# Side-chain changes in a minibinder against a Deinococcus CheW-like protein

The target is a CheW-like domain-containing protein from Deinococcus.

Target sequence: MSDGVVLHWGVGASRFPPLLLPCPRSSLTPSLTPDRPPSVPALLCRSGQARFYLPLSQIERVYPMVHLPAARQEGPRVHLRGETLDVQDTRGWWAQPPAEPEAAQRLIVVTRPRREAWWVDEVGPVADVPDGAPHAVLDGQVLPVVWRP

Starting minibinder: PPPPARSSRYYRALFERLDEENDRYWREYYRNLPPGGDPWWDLGDAPAITAAELLAAWELERAQ

Predicted starting complex, target first:
């Protein structure tokens, strides 16, 4: 496939995911207890037409969208208790066109790799995703899960 | 909004209250802003939904 620029799964995904061969986990022996791989809660987010999951462990809190001051060339920022947080417009991660702030949008304060605010068009609900999985399925659609080390 | 059928009443109530509180907070903030003042705000005092509140709503959903 020559146009890998169409699929961007957050930072580092340039062409398309290298999903060469699924490996079974450690064992295929079914357990008598429900064989649920460890799952973690994640918040469904939308930026433009793109949807993705953000694990709750990475979230500090969610604010409604606010008026962002006229941005300098370095991008928008907000204050949080005397600290200045960069605002990341997540539309750019998914090749979505930019948009103006709107009241229904949210700012998600995340903690890793550094504290910053993620601007998304919509959040919710919370759902279980497999721990560590790069994707999860919602209504037959494969959505990325954004893990930040 | 046309959310998936799995949007819960707990999750919706959480964000509906957030939006109501936020509306009230910023109306009061701008009412008290001095004339000619630049609007600048600190999110730390604004209403928010914490990760703990999101987790609690998720656990209530699972208990249904």
């Amino acid at each position: 496939m020559s146009d890998g620029v169409v699929l961007h799964w957050g930072v580092g995904a340039s062409r398309f995911p290298p999903l060469l061969l699924p490996c079974p986990r450690s064992s295929l022996t079914p357990s008598l207890t429900p064989d649920r791989p460890p799952s973690v809660p994640a918040l469904l987010c939308r930026s433009g037409q793109a949807r993705f999951y953000l694990p709750l462990s990475q979230i500090e809190r969610v604010y409604p969208m606010v008026h962002l001051p006229a941005a300098r060339q370095e991008g928008p920022r907000v204050h949080l208790r005397g600290e200045t947080l960069d605002v990341q417009d997540t539309r750019g991660w998914w090749a979505q066109p930019p948009a103006e702030p709107e009241a229904a949008q949210r700012l998600i304060v995340v903690t890793r790799p550094r504290r910053e605010a993620w601007w998304v068009d919509e959040v919710g609900p919370v759902a279980d995703v497999p721990d560590g999985a790069p994707h999860a399925v919602l209504d037959g659609q494969v959505l990325p899960v954004v893990w930040r080390p | 909004p046309p959310p998936p059928a799995r949007s819960s009443r707990y999750y919706r109530a959480l964000f509906e209250r957030l939006d109501e509180e936020n509306d009230r907070y910023w109306r009061e903030y701008y009412r008290n802003l001095p004339p000619g003042g630049d609007p600048w705000w600190d999110l730390g005092d604004a209403p928010a939904i914490t990760a703990a509140e999101l987790l609690a709503a998720w656990e209530l959903e699972r208990a249904q």

All structures and effects on binding described here are computer predictions, not experimental measurements.

## Design 1: G44S/L54R

G44S/L54R is predicted to be severely damaging relative to the starting design. In the binder's loop, Ser44 hydrogen-bonds to target Arg81, as glycine did. In its second helix, Leu54 lay against target Leu56, whereas Arg54 meets target Leu43. The binder shifts, and its Phe15 loses target Val62 and Val123. A charge in these greasy surroundings may be responsible, though the serine could contribute.

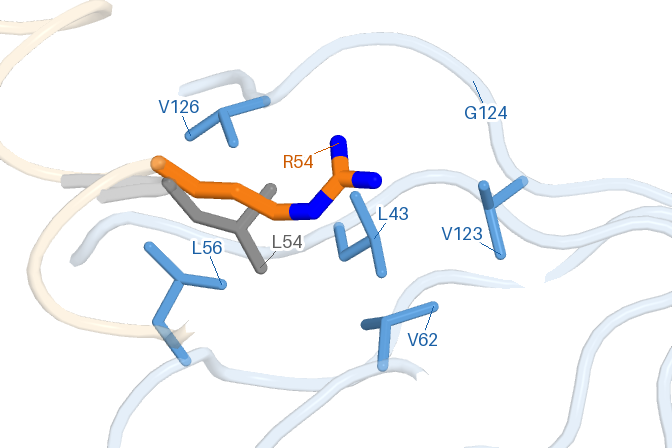
L54R near target Leu43 and Leu56, with the old side chain gray, the new one orange and target residues blue. These views use one predicted model apiece and draw its polar contacts as dashes; the text follows the consensus of the predictions, so the two can differ.

## Design 2: D19N/A51V/L54V

Heavy damage is also predicted for D19N/A51V/L54V, and the binder cannot be placed reliably. Asparagine lacks the charge for the salt bridge between first-helix Asp19 and target Arg106. In the second helix, valine adds bulk where Ala51 shares a backbone hydrogen bond with target Glu60, and shortens residue 54. Any of these could matter.

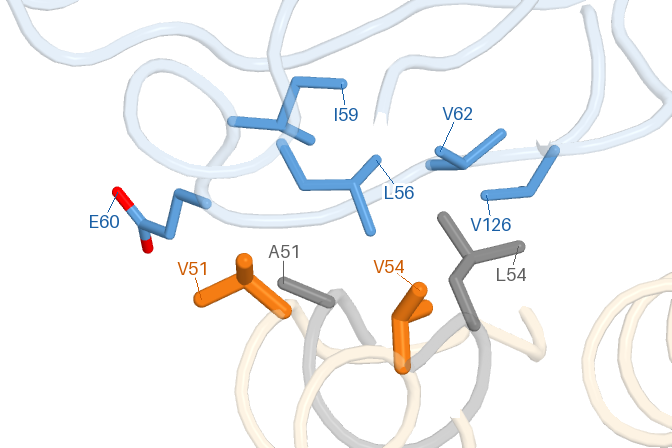
A51V and L54V beside target Leu56, Ile59 and Glu60.

## Design 3: P4N/L54V

P4N/L54V is predicted to be very damaging. Binder residue 4 has no lasting target contact as proline or asparagine, so suspicion falls on Val54. It still reaches target Leu56, so the contacts do not explain the loss, but valine is shorter than leucine and less suited to a helix.

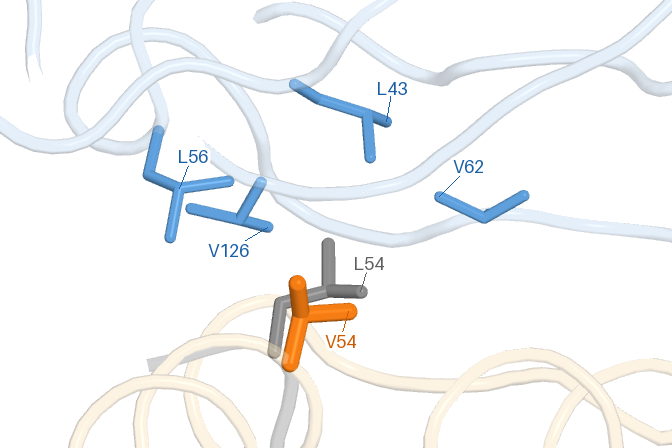
L54V among target Leu43, Leu56, Val62 and Val126.

## Design 4: W26Y/I49W

The prediction for W26Y/I49W is strongly damaging, with no dependable binding position. First-helix Trp26 rested on target Val66, and loop residue Ile49 paired its backbone with target Val62. A bulky tryptophan might disrupt that pairing, although the smaller ring at 26 may also cost something.

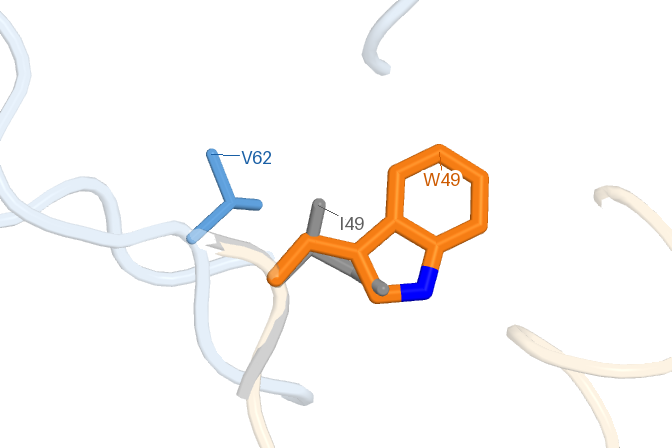
I49W next to target Val62.

## Design 5: L18E/D19Q/P47I

L18E/D19Q/P47I is expected to be highly damaging and leaves the complex uncertain. In the first helix, an acid replaces the leucine covering target Pro64, while neutral glutamine cannot form the salt bridge to target Arg106. Loop residue Pro47 only grazed target Tyr63 and Pro64, but its rigidity may have helped shape the loop.

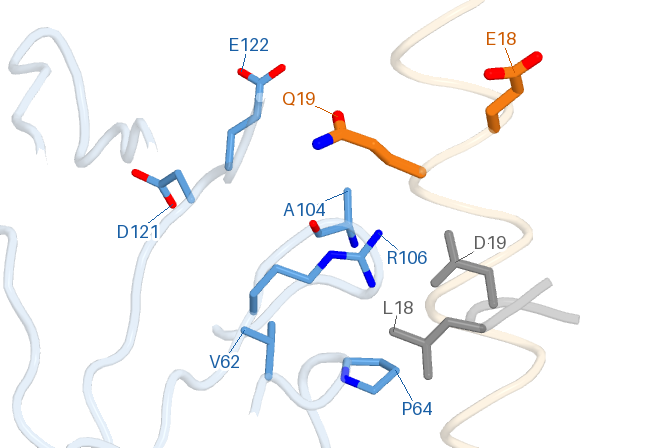
L18E and D19Q, overlaid on the earlier design's pose, near target Pro64 and Arg106.

## Design 6: D19M/W40N/I49Q

With D19M/W40N/I49Q, the predicted effect is again severely damaging, and no trustworthy arrangement emerges. Methionine removes the charge facing target Arg106. In the loop, asparagine replaces the ring that touched target His79, and glutamine puts a polar group beside the backbone pairing with target Val62. Their effects cannot be separated here.

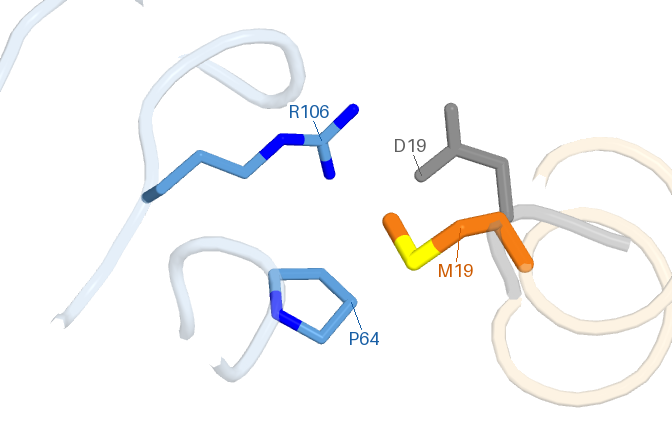
D19M, overlaid on the earlier design's pose, near target Pro64 and Arg106.

## Design 7: P4H/W58L

P4H/W58L is predicted to be tolerated, performing much like the starting design, which remains the best design so far. Binder residue 4 stays out of the interface. In the second helix, Trp58 spanned target Pro41, Val126 and Asp128, while leucine keeps only Val126. The large ring therefore seems dispensable.

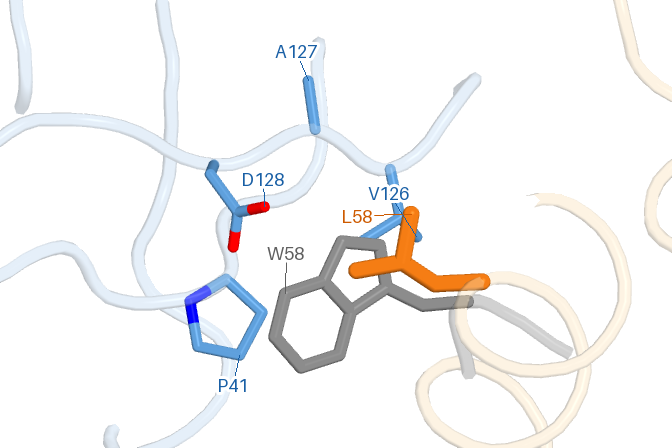
W58L with target Pro41, Val126, Ala127 and Asp128.

## Design 8: Y11F/W58H

Y11F/W58H is predicted to be advantageous and becomes the best design so far. First-helix Tyr11 lay against target Leu43, Gly124 and Pro125, hydrogen-bonding to the backbone of Val123 and Gly124. Phenylalanine gives up those bonds but extends its nonpolar contact to target Val123 and Val126.

Binder His58 loses target Pro41, touches Val126 and Ala127, and hydrogen-bonds to Asp128 and the Val126 backbone. A plain ring may suit the greasy patch, and a small polar ring the strand's edge, but neither change is tested alone. Both are carried forward.

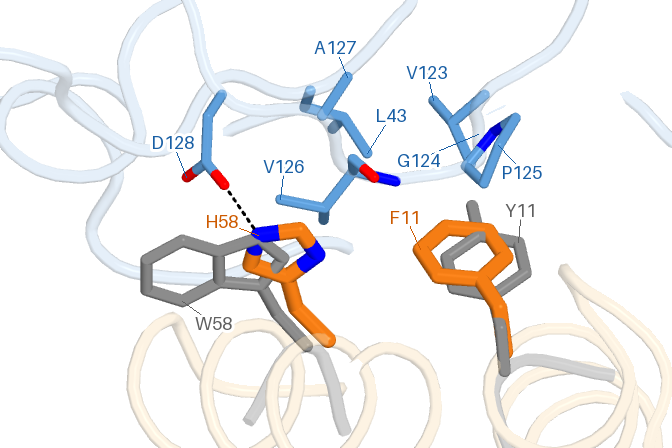
Y11F and W58H along target Val123 to Asp128, with Leu43 nearby.

## Design 9: L54W/H58K

Against the new best design so far, L54W/H58K is predicted to be very damaging, and the binder's placement becomes unreliable. Tryptophan may crowd the space where Leu54 met target Leu56. Lysine could in principle pair with target Asp128, but this flexible chain may not reproduce the hydrogen bonds of the histidine ring.

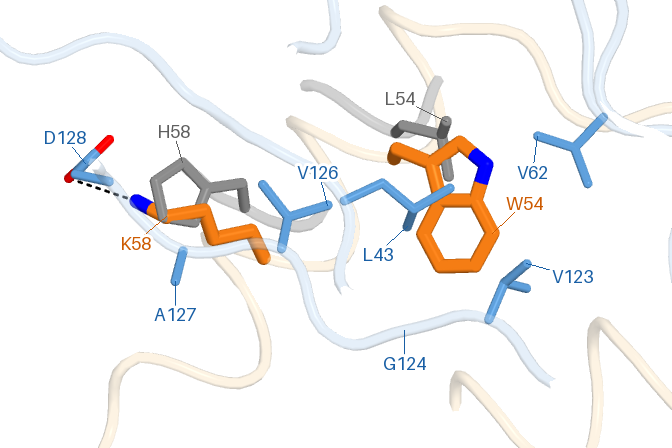
L54W and H58K near target Leu43, Val62, Val126 and Asp128.

## Design 10: W40N/A46M/T50S

An advantageous effect is predicted for W40N/A46M/T50S, and all three changes enter the best design so far. Binder Ala46 touched target Tyr63, whereas the longer methionine reaches Pro64 and Val66. Binder residue 40 has by now no persistent contact, before or after the change, and residue 50 only brushes target Glu60 and Arg61 either way.

Elsewhere in the loop, Asp42 gains target Leu80, while Trp41 loses target Pro69 and binder Leu43 loses target Val66. Methionine's nonpolar reach is a plausible source of the gain, though it is not isolated.

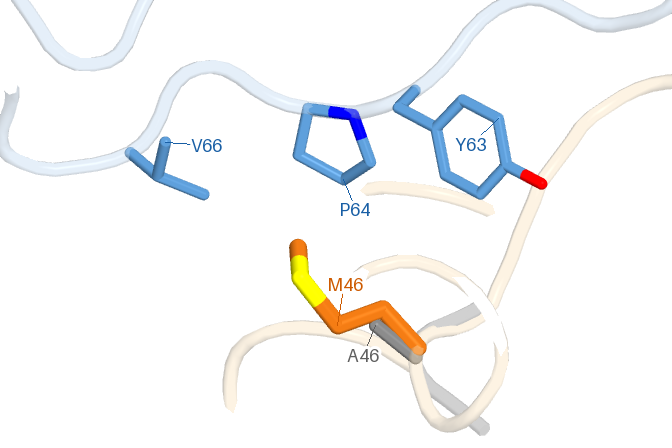
A46M beside target Tyr63, Pro64 and Val66.

## Design 11: A5P/F15M/A48S

A5P/F15M/A48S is predicted to be tolerated, with no clear gain, and is not kept. Binder residue 5 makes no stable contact in either form. First-helix Phe15 touched target Val62, Arg106 and Val123, and methionine retains only Val123. In the loop, Ser48 keeps alanine's contacts with target Arg61 and Tyr63 and adds a hydrogen bond to Arg61.

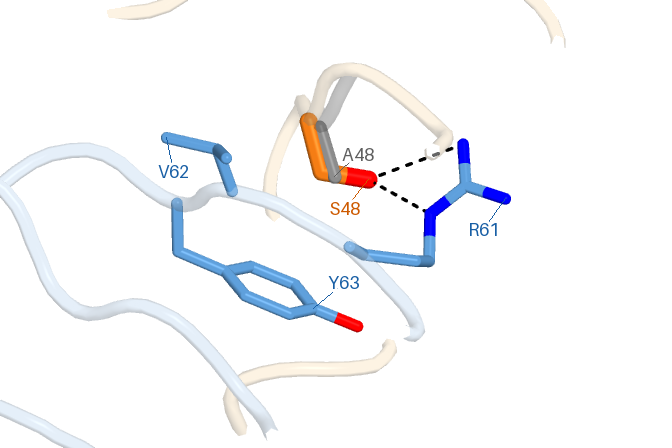
A48S with target Arg61, Val62 and Tyr63.

## Design 12: P4R/A48S

P4R/A48S comes out as neutral in the prediction and is set aside. Binder Arg4, like proline, finds no regular partner, and Ser48 again hydrogen-bonds to target Arg61. That bond appears to add little, perhaps because water satisfies these polar groups about as well.

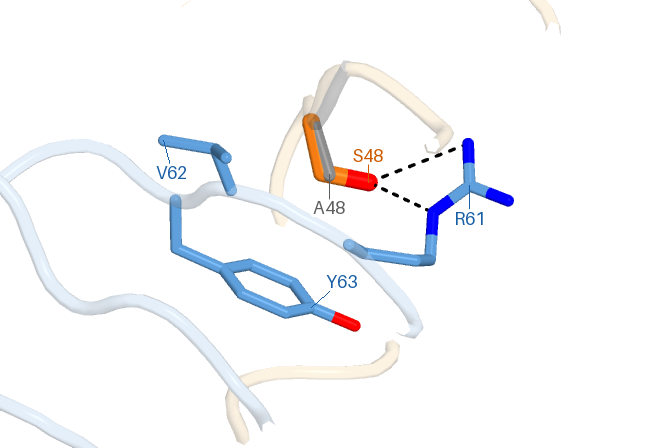
A48S facing target Arg61 and Tyr63.

## Design 13: D19S/L43A/H58F

D19S/L43A/H58F is predicted to be damaging. Binder Ser19 loses the salt bridge to target Arg106. The binder's loop residue Leu43 nestled against target Tyr63, Val78 and Leu80 and paired its backbone with His79, and alanine holds none of these. Phe58 regains target Pro41 but lacks histidine's hydrogen bonds. Each change removes an interaction, so the cost may be shared.

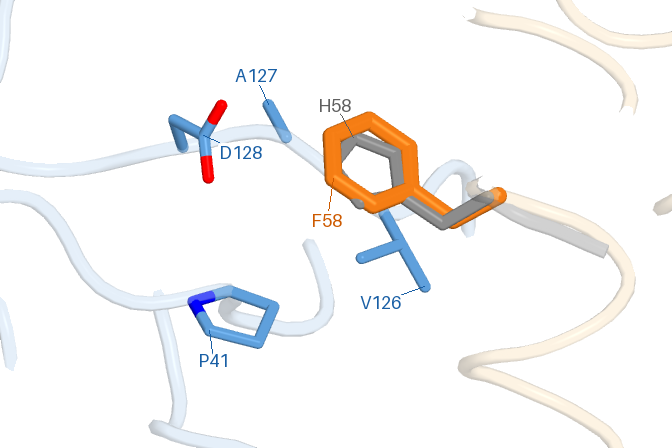
H58F with target Pro41, Val126, Ala127 and Asp128.

## Design 14: F15M/I49V/L55R

Predicted to be tolerated, F15M/I49V/L55R leaves the best design so far in place. Binder Met15 only skims target Arg106 and Val123, while Leu18 gains contact with Arg106, possibly compensating. Val49 preserves isoleucine's backbone pairing with target Val62. Second-helix Leu55 lay against target Pro41 and Leu56, but arginine just grazes Leu56 and Ser57, suggesting that this packing is not essential.

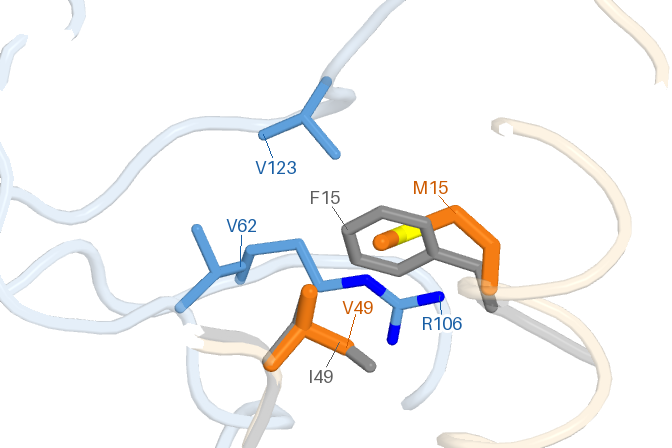
F15M and I49V near target Val62, Arg106 and Val123.

## Design 15: A48S/I49V

A48S/I49V is also predicted to be tolerated and is not adopted. Binder Ser48 adds its hydrogen bond to target Arg61, and Val49 stays paired with target Val62. Valine, like isoleucine, is nonpolar and branched near the backbone, which favors an extended chain. That may explain why it fares better than the designs containing Trp49 or Gln49.

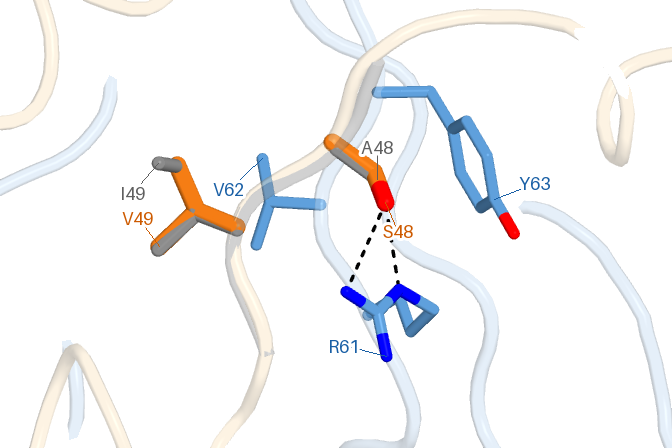
A48S and I49V alongside target Arg61, Val62 and Tyr63.

## Design 16: F15A/L43F/M46L

For F15A/L43F/M46L, the expected effect is severely damaging. Binder Ala15 loses target Val62 and Val123 and scarcely reaches Arg106, while nearby Phe11 loses target Leu43 and Val126. In the loop, Phe43 keeps leucine's contacts, but Leu46 holds target Pro64 without Val66. Alanine may leave a gap at 15 that methionine partly filled, though the loop changes could contribute.

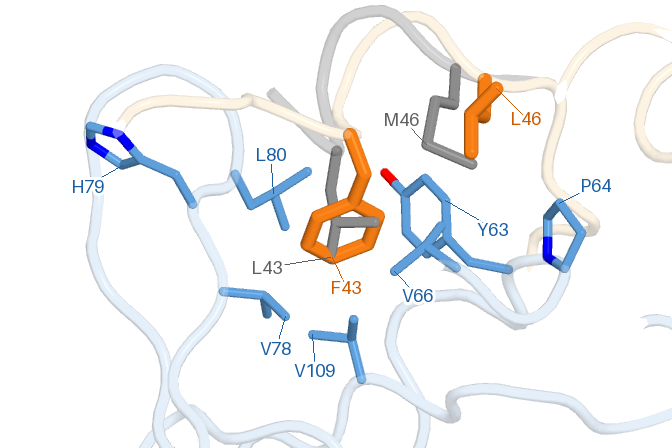
L43F and M46L among target Tyr63, Pro64, Val66, Val78, His79 and Leu80.

## Design 17: D38I/L55R

D38I/L55R is predicted to be tolerated but brings no benefit and is not kept. Binder loop residue 38 has no sustained target contact in either form. Arg55 gives up leucine's contact with target Pro41 yet still leans on Leu56, perhaps through its nonpolar stem.

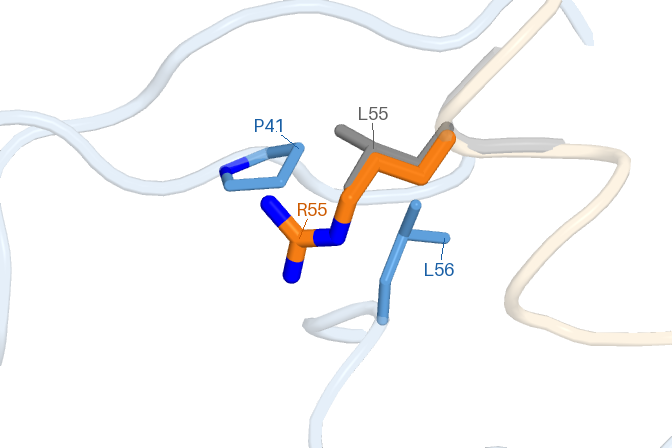
L55R near target Pro41 and Leu56.

## The overall best design

Design 10, carrying Y11F/W40N/A46M/T50S/W58H, is the best overall. It is predicted to bind far better than the starting design, and its interface is modelled with confidence.

Final sequence: PPPPARSSRYFRALFERLDEENDRYWREYYRNLPPGGDPNWDLGDMPAISAAELLAAHELERAQ

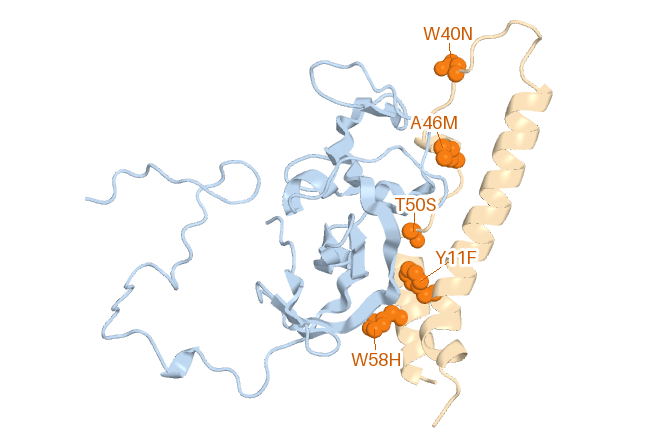
The final complex, with the target pale blue, the binder pale orange and side chains that differ from the start as orange spheres.

## What this target wants from a binder

In the first helix, the predictions favor Phe11 against target Leu43 and Val123 to Val126, a sizeable nonpolar residue at 15, and Leu18 over target Pro64. They also favor Asp19 opposite target Arg106: every design lacking it does worse, though always with other changes present.

In the loop, the modelled interface rests on backbone hydrogen bonds from binder residues 43, 44 and 49 to target His79, Arg81 and Val62, continued by Ala51 to Glu60. The favored side chains are leucine at 43, methionine at 46 reaching target Pro64 and Val66, and isoleucine or valine at 49.

In the second helix, the predictions favor Leu54 against target Leu56, and His58 hydrogen-bonding to target Val126 and Asp128, with binder Arg62 also forming a salt bridge to Asp128. Positions 4, 5, 38, 48 and 55 look more forgiving.

The changes to avoid, judging from these mostly combined tests, are neutralizing Asp19, shrinking residue 15 or 43 to alanine, making residue 49 bulky or polar, and replacing Leu54 with something smaller, larger or charged.